Minibinder variants against a GNAT family acetyltransferase from Abiotrophia

Target acetyltransferase sequence: MTITFREITSDNYSQVLNLKITPEQEAAKFVSPVVRSLADAWFYREEGITYPKAIYSDEDLVGFIMYELDPEEQHVFVWRFLIDQAFQGRGYGRQTIEAVVEMAKQQTQMTKVVADYVDGNEPMKKILLGLGFEETGFDQAINEHIMVYQL

Starting binder sequence: NSKEEMEYITKLMLELLKEYFKEFINDEELYEEAKEELKKKIKDMDLEELEEFFKEFLIIIFKFLKR

Predicted starting complex, target first:
Amino acid sequence: MTITFREITSDNYSQVLNLKITPEQEAAKFVSPVVRSLADAWFYREEGITYPKAIYSDEDLVGFIMYELDPEEQHVFVWRFLIDQAFQGRGYGRQTIEAVVEMAKQQTQMTKVVADYVDGNEPMKKILLGLGFEETGFDQAINEHIMVYQL
Amino acid sequence: NSKEEMEYITKLMLELLKEYFKEFINDEELYEEAKEELKKKIKDMDLEELEEFFKEFLIIIFKFLKR
């Protein structure tokens, strides 16, 4: 079963806003609320590089991703990513990052995929390492490990 | 189209206000008062006015909520 990325429209944005991570993940602040990501996408909309998307498995809304296609840095950047708590533990997270890497390979000007994770987010760490991402740094201001997949 | 965009901006603004109160204030009565005042403030705005107000709102909110 393959996940897909869909546009966020008037038909689904309320459902997207209601996506939930676990209370434990919320307390650890592993990812910003979806509303913050949609606000960022609106705020920076004129730059034209930010893509908020709904993640579906067949017709089930399972998560949210926001990525940037940045030609100046020559990277695809996974800015925000979550799988709803009801759908975690089913491989959707790994499939999503795989889909981003495959999309990035089709971008002729891109040289890497960058994904960061908050220190302590072990599930995300395991996904990224298992897919061949390598740690290249740590950003102390936001407490995140910087992970890169070379294309 | 203009009506849909205004509804979307309003929804985002109200959800962000909720996140701010949840994170920093944690007072349901104060949140409800702030929500009603915000709705009153924006009620008669057209799309251009609302977009400018939302931009200013976001500049303030981004200073308090995480990046």

All structures and binding outcomes described here were predicted by computation, and none was measured in an assay.

The first variant made the replacement L58F in helix 3 of the starting binder, which served as the parent (the best design so far). It was predicted to impair binding severely. L58 had rested against target A39, W42 and F43, and with phenylalanine the binder could not be placed reliably. The ring may have been too bulky for that space.

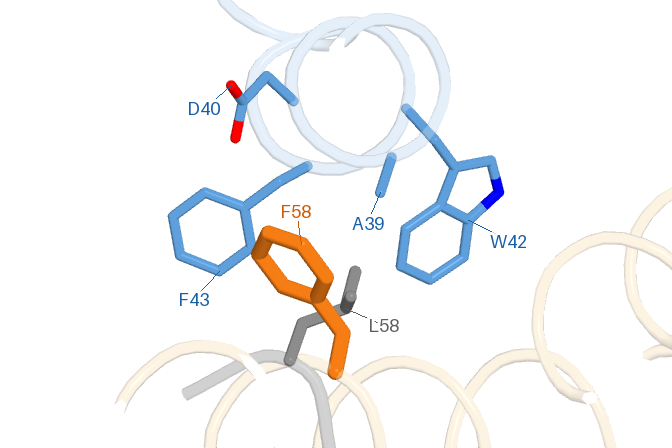
L58F beside target A39, W42 and F43, with the old side chain gray, the new one orange and target residues blue. Throughout, dashed lines are the polar contacts of just the one model drawn; only those that persist from model to model count as bonds in the text.

E19N, in helix 1, was predicted to impair binding greatly. The parent's glutamate had lain against target P33, whereas the variant had no well-defined bound position. Asparagine is shorter and uncharged, so the loss of either reach or charge could have been responsible.

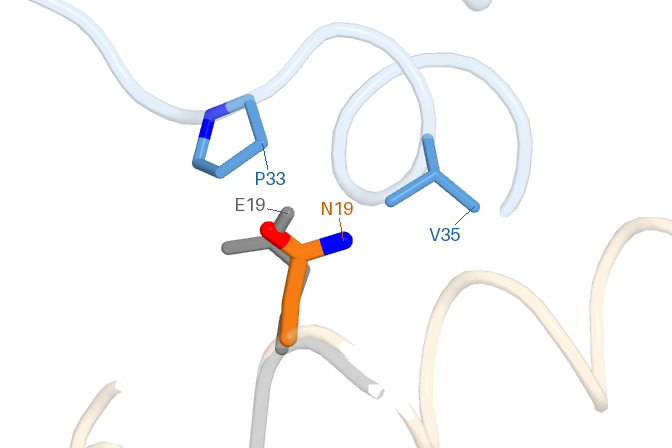
E19N overlaid on the parent's pose, near target P33 and V35.

With E23S, a turn further along helix 1, predicted binding was impaired. E23 had formed a salt bridge with target K29, and the short, neutral serine made no lasting contact with the target. The loss of that charge pair was the likely cost.

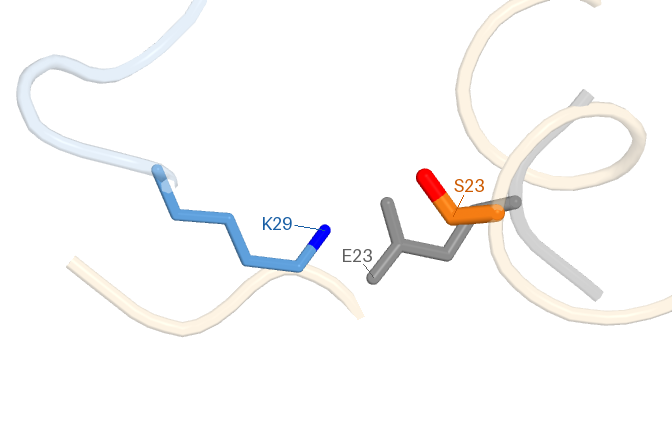
E23S shown with target K29.

One variant combined E19S and E23Q in helix 1 with F54L and K55A in helix 3, and was predicted to impair binding sharply. In the parent, E19 had touched target P33, E23 had paired with target K29, and F54 and K55 had both leaned on target W42. No dependable complex emerged, and the damage could not be assigned to any one replacement.

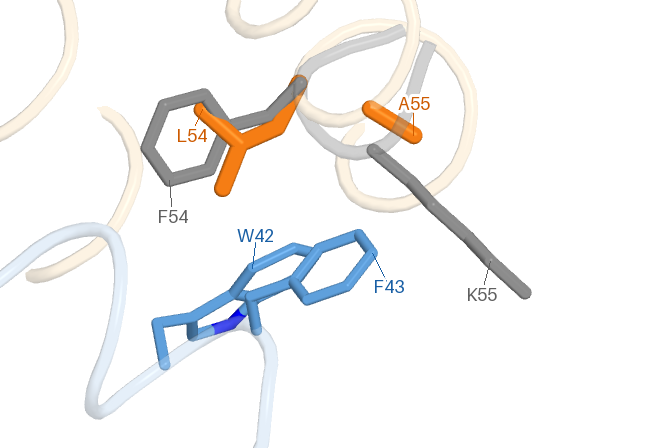
K55A and F54L next to target W42 and F43.

For E19K, the prediction was a large impairment of binding. The replacement reversed the charge of the helix 1 residue lying against target P33, and the binder's placement became uncertain. Since long lysine fared as poorly as short asparagine, the negative charge of glutamate may have mattered, although a contact with proline would not explain why.

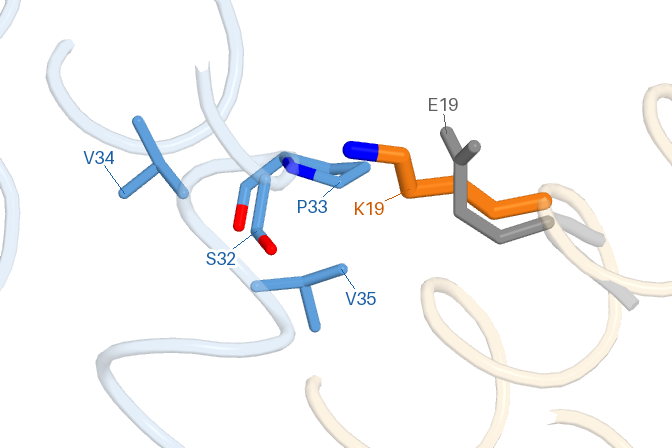
E19K overlaid on the parent's pose, with target S32, P33, V34 and V35.

L16Q, in helix 1, was predicted to impair binding heavily. Leucine had made a hydrophobic contact with target V35, and the glutamine variant found no convincing way to sit on the target. Burying a polar amide against valine was probably unfavorable.

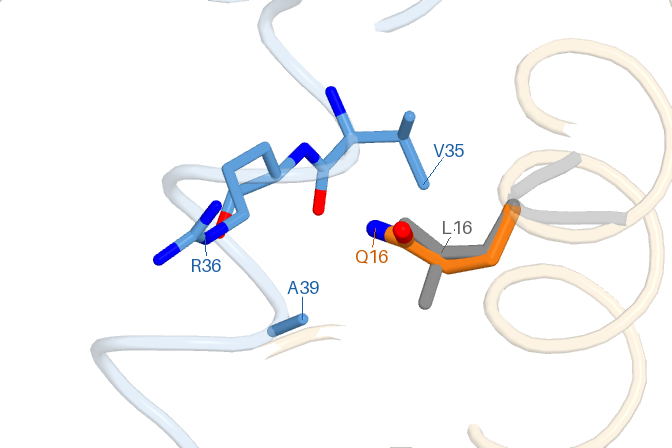
L16Q overlaid on the parent's pose, near target V35, R36 and A39.

E5K and L16Y in helix 1, together with E51R and L58Y in helix 3, were predicted to impair binding greatly. Target W42 had made a hydrogen bond with binder E5 and touched binder E51 and L58, while binder L16 had met target V35. The variant could not be positioned with confidence. Either the charge reversals or crowding by the tyrosines might have accounted for this.

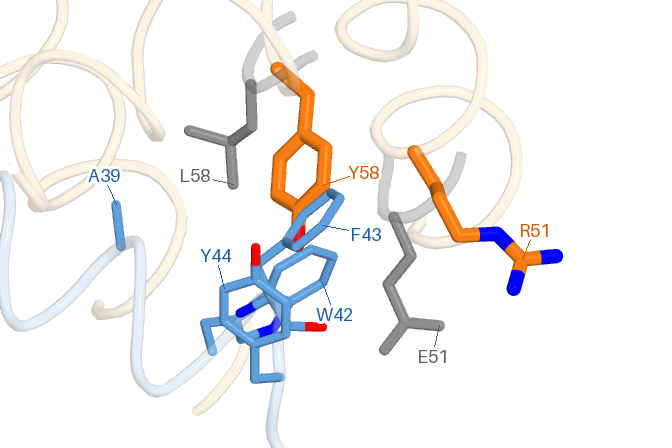
L58Y and E51R overlaid on the parent's pose, beside target A39, W42, F43 and Y44.

The helix 3 pair E51Q and K55Y was predicted to improve binding, and this variant became the parent. Q51 stayed against target W42, as glutamate had. K55 had reached only W42 on the target, but Y55 reached both W42 and F43. An aromatic ring plausibly suited that aromatic patch, though neither replacement was tested alone.

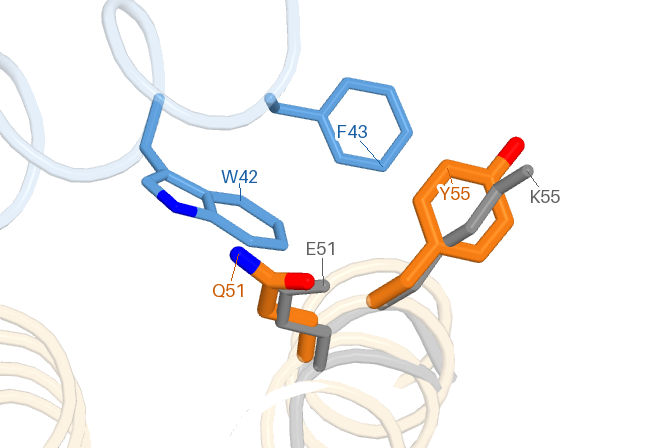
K55Y and E51Q with target W42 and F43.

K66P, in the binder's C-terminal loop, was predicted to improve binding and was carried forward. In the parent, K66 had only grazed target S32 and R36. P66 made a backbone hydrogen bond to R36, restoring an interaction seen in the starting design. Proline restricts the backbone and may have held the loop in a suitable shape.

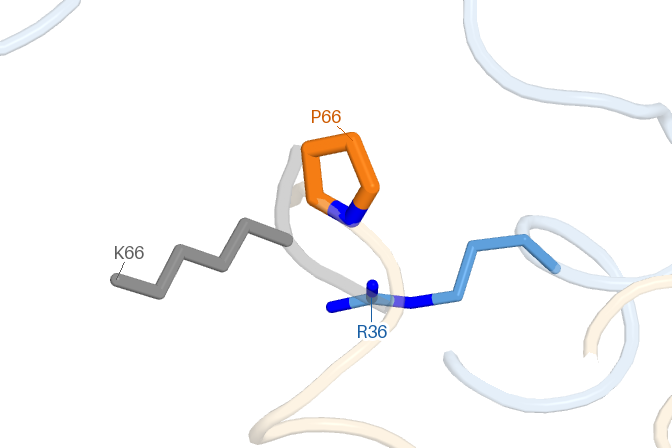
K66P next to target R36.

A variant carrying E4I and E7L in helix 1, Q51F in helix 3 and R67Y at the C-terminus was predicted to impair binding severely. E4 and E7 had merely brushed target S10 and Y13, Q51 had touched target W42, and the R67 backbone had hydrogen-bonded to target S32 and R80. With all four made more hydrophobic, no reliable bound arrangement remained to show which mattered.

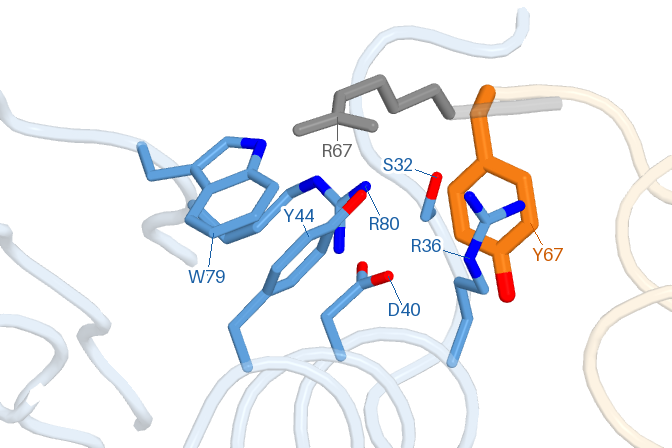
R67Y overlaid on the parent's pose, among target S32, R36, W79 and R80.

Predicted binding was greatly impaired by E4H in helix 1 combined with Q51A, F54V and L58N in helix 3. E4 had been marginal, near target S10, but the other three had all contacted target W42, with L58 also meeting target A39 and F43. The binder's position was left unresolved. Smaller or more polar side chains probably covered the tryptophan poorly.

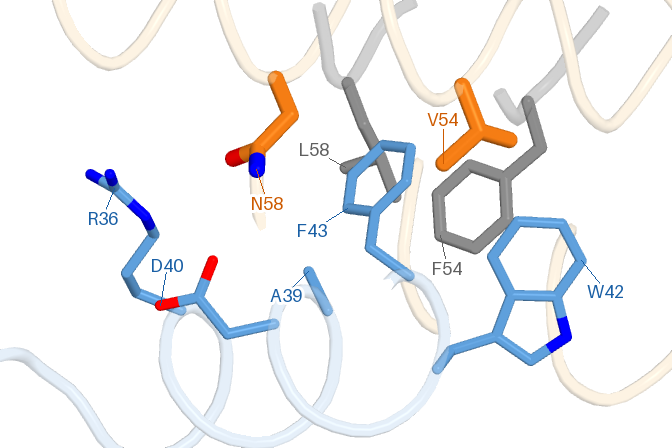
L58N and F54V beside target A39, W42 and F43.

F54Y, in helix 3, was predicted to impair binding. Tyrosine lay against target W42 as phenylalanine had, and binder L16 even gained a contact with target A39, so the contacts did not explain the result. One possibility was that the added hydroxyl sat poorly in nonpolar surroundings.

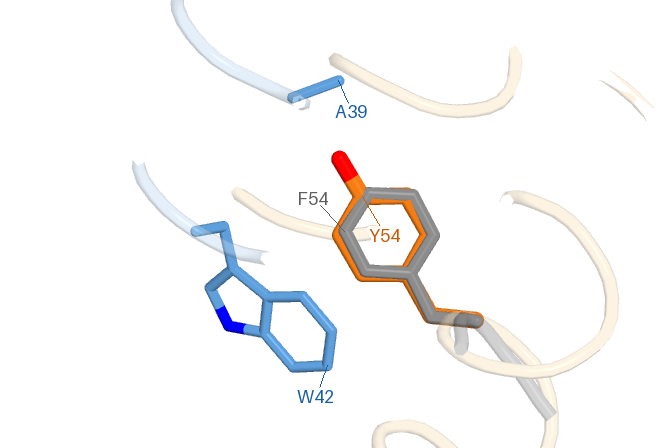
F54Y shown with target A39 and W42.

Four replacements in helix 1, E5L, E7K, L12M and E19A, were together predicted to impair binding sharply. E5 and E7 had made only glancing contact with target W42 and Y13, while L12 had sat against target L17 and L38, and E19 against target P33. The variant had no trustworthy placement. Earlier results at position 19 made E19A a suspect, but it was not isolated.

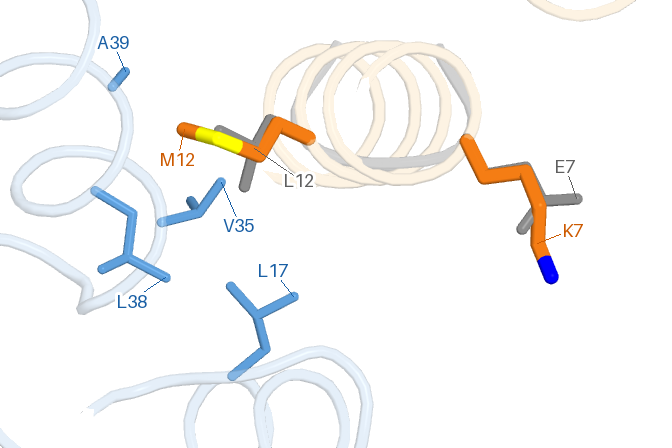
L12M and E7K overlaid on the parent's pose, with target L17, V35 and L38.

L12E alone was predicted to impair binding severely. This helix 1 leucine had nestled against target L17 and L38, and no clear binding mode was found with glutamate. A carboxylate would likely have had to shed water there without gaining a polar partner.

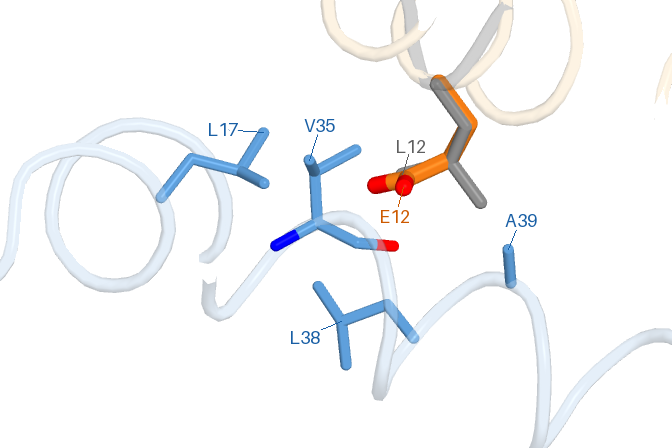
L12E overlaid on the parent's pose, near target L17, V35 and L38.

E15G in helix 1, with D44N in a binder loop, left predicted binding about the same, and the parent was retained. The contact of position 15 with target V35 became faint, and position 44 had no stable contact before or after. Binder K11 and L16 picked up contacts with target S14 and R36, while binder R67 came near the like charge of target R80. These gains and losses may have cancelled.

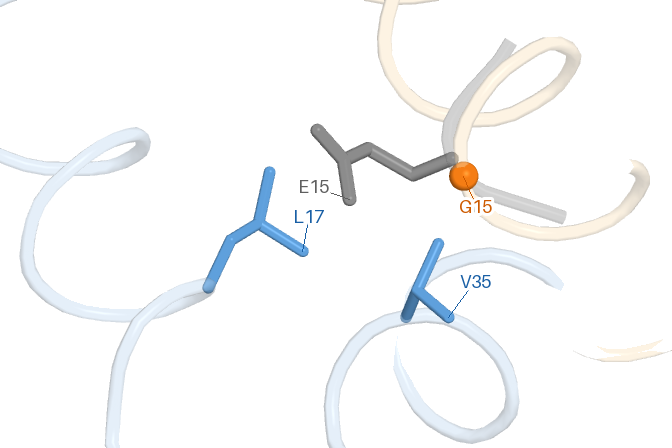
E15G beside target L17 and V35.

The combination of K11T and Y20F in helix 1, Y55K in helix 3 and terminal R67P made little difference to predicted binding and was not kept. T11 held on to target Y13 but lost target L17, and position 20 stayed out of contact. K55 kept target W42 but gave up target F43. P67 only skimmed target S32, R36 and R80, without the backbone hydrogen bonds of R67. The contacts did not show what offset these losses.

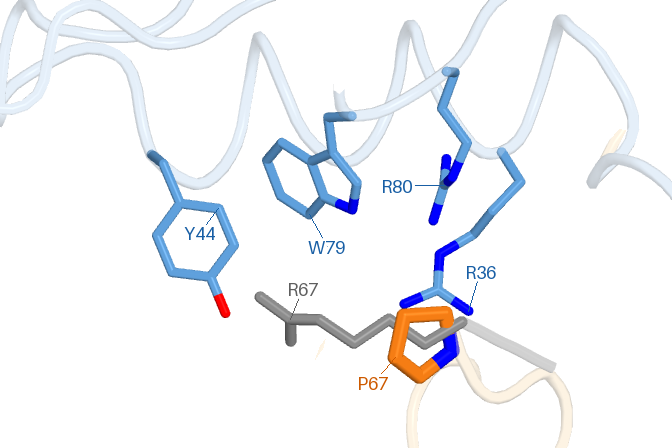
R67P with target R36, Y44, W79 and R80.

M6K, K11T and F24N in helix 1, along with terminal R67P, were predicted to improve binding, and all four passed into the new parent. T11 again touched target Y13 but not L17. P67 kept the backbone hydrogen bond to target S32 and lost the one to target R80, while binder L16 gained target A39. Positions 6 and 24 had no persistent target contact before or after. Because K11T and R67P had also appeared in the preceding variant, the difference presumably lay in the accompanying replacements, perhaps in keeping Y55 or in indirect effects of K6 and N24.

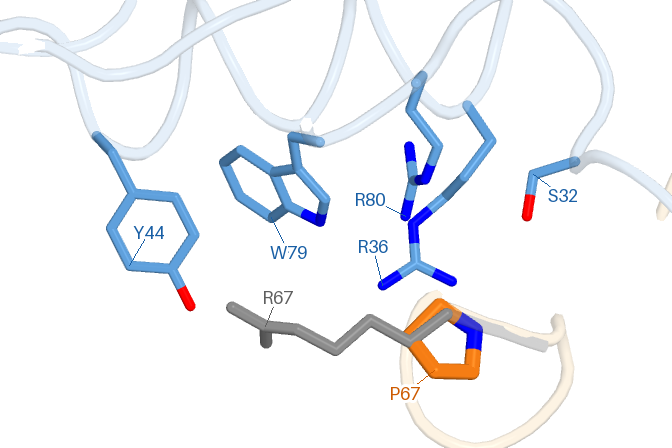
R67P among target S32, R36, W79 and R80.

On this parent, F54I in helix 3 was predicted to impair binding greatly. Isoleucine still touched target W42, but binder L12 lost its contacts with target L17 and V35. This suggested that the phenylalanine ring also helped to seat helix 1, a job the smaller, branched side chain did less well.

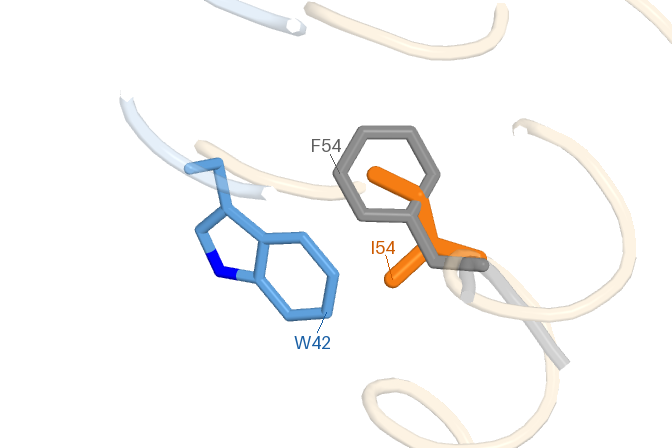
F54I next to target W42.

Pairing Y8F in helix 1 with F54Y in helix 3 was predicted to impair binding. F8 remained against target Y13 and Y54 against target W42, but binder I9 lost its contact with W42. F54Y had been unfavorable alone on an earlier parent, making it the likelier cause, while the effect of Y8F remained unknown.

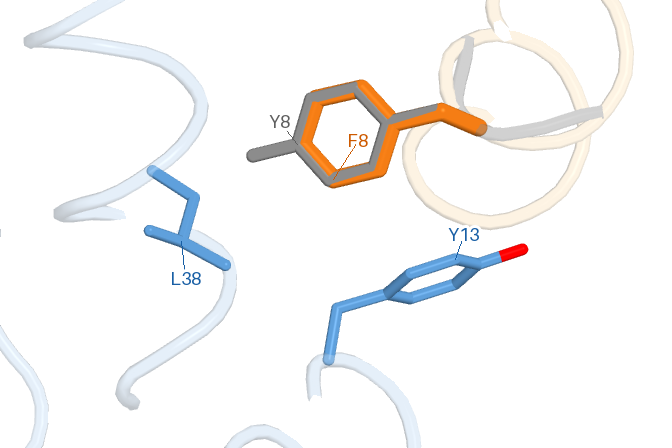
Y8F shown with target Y13 and L38.

The best design overall carried M6K, K11T, F24N, E51Q, K55Y, K66P and R67P. Together these were predicted to improve binding greatly over the start, and the interface was modelled with confidence.

Final binder sequence: NSKEEKEYITTLMLELLKEYFKENINDEELYEEAKEELKKKIKDMDLEELQEFFYEFLIIIFKFLPP

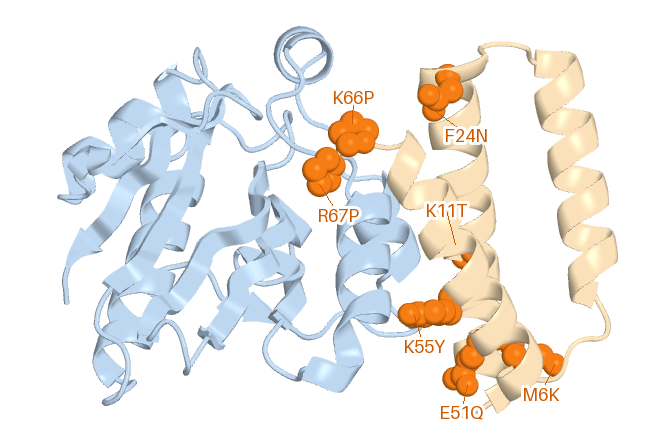
The final complex, with the target pale blue, the binder pale orange and side chains that differ from the start as orange spheres.

The predictions favored a binder that covered target W42 and F43 with well-fitted hydrophobic and aromatic side chains. Binder I9, Q51, F54, Y55 and L58 surrounded W42, and binder Y55, L58, I59 and F62 met F43, with F62 also lying against target R36, A39 and D40. Phenylalanine was preferred to tyrosine or isoleucine at position 54, and leucine to phenylalanine at 58. Q51 and Y55 were favored as a pair.

Along helix 1, the predictions favored leucine at 12 and 16 against the nonpolar surface of target L17, V35, L38 and A39, with binder Y8 and T11 beside target Y13. They also favored glutamate at 19, by target P33, and at 23, paired with target K29. Binder K22 formed a further salt bridge with target E26. At the C-terminus, binder L65, P66 and P67 used their backbones to hydrogen-bond to target R36 and S32, and proline at 66 was the only replacement predicted to help on its own. The changes to avoid were polar or charged side chains at 12 and 16, loss of the glutamates at 19 and 23, and altered size or shape at 54 and 58.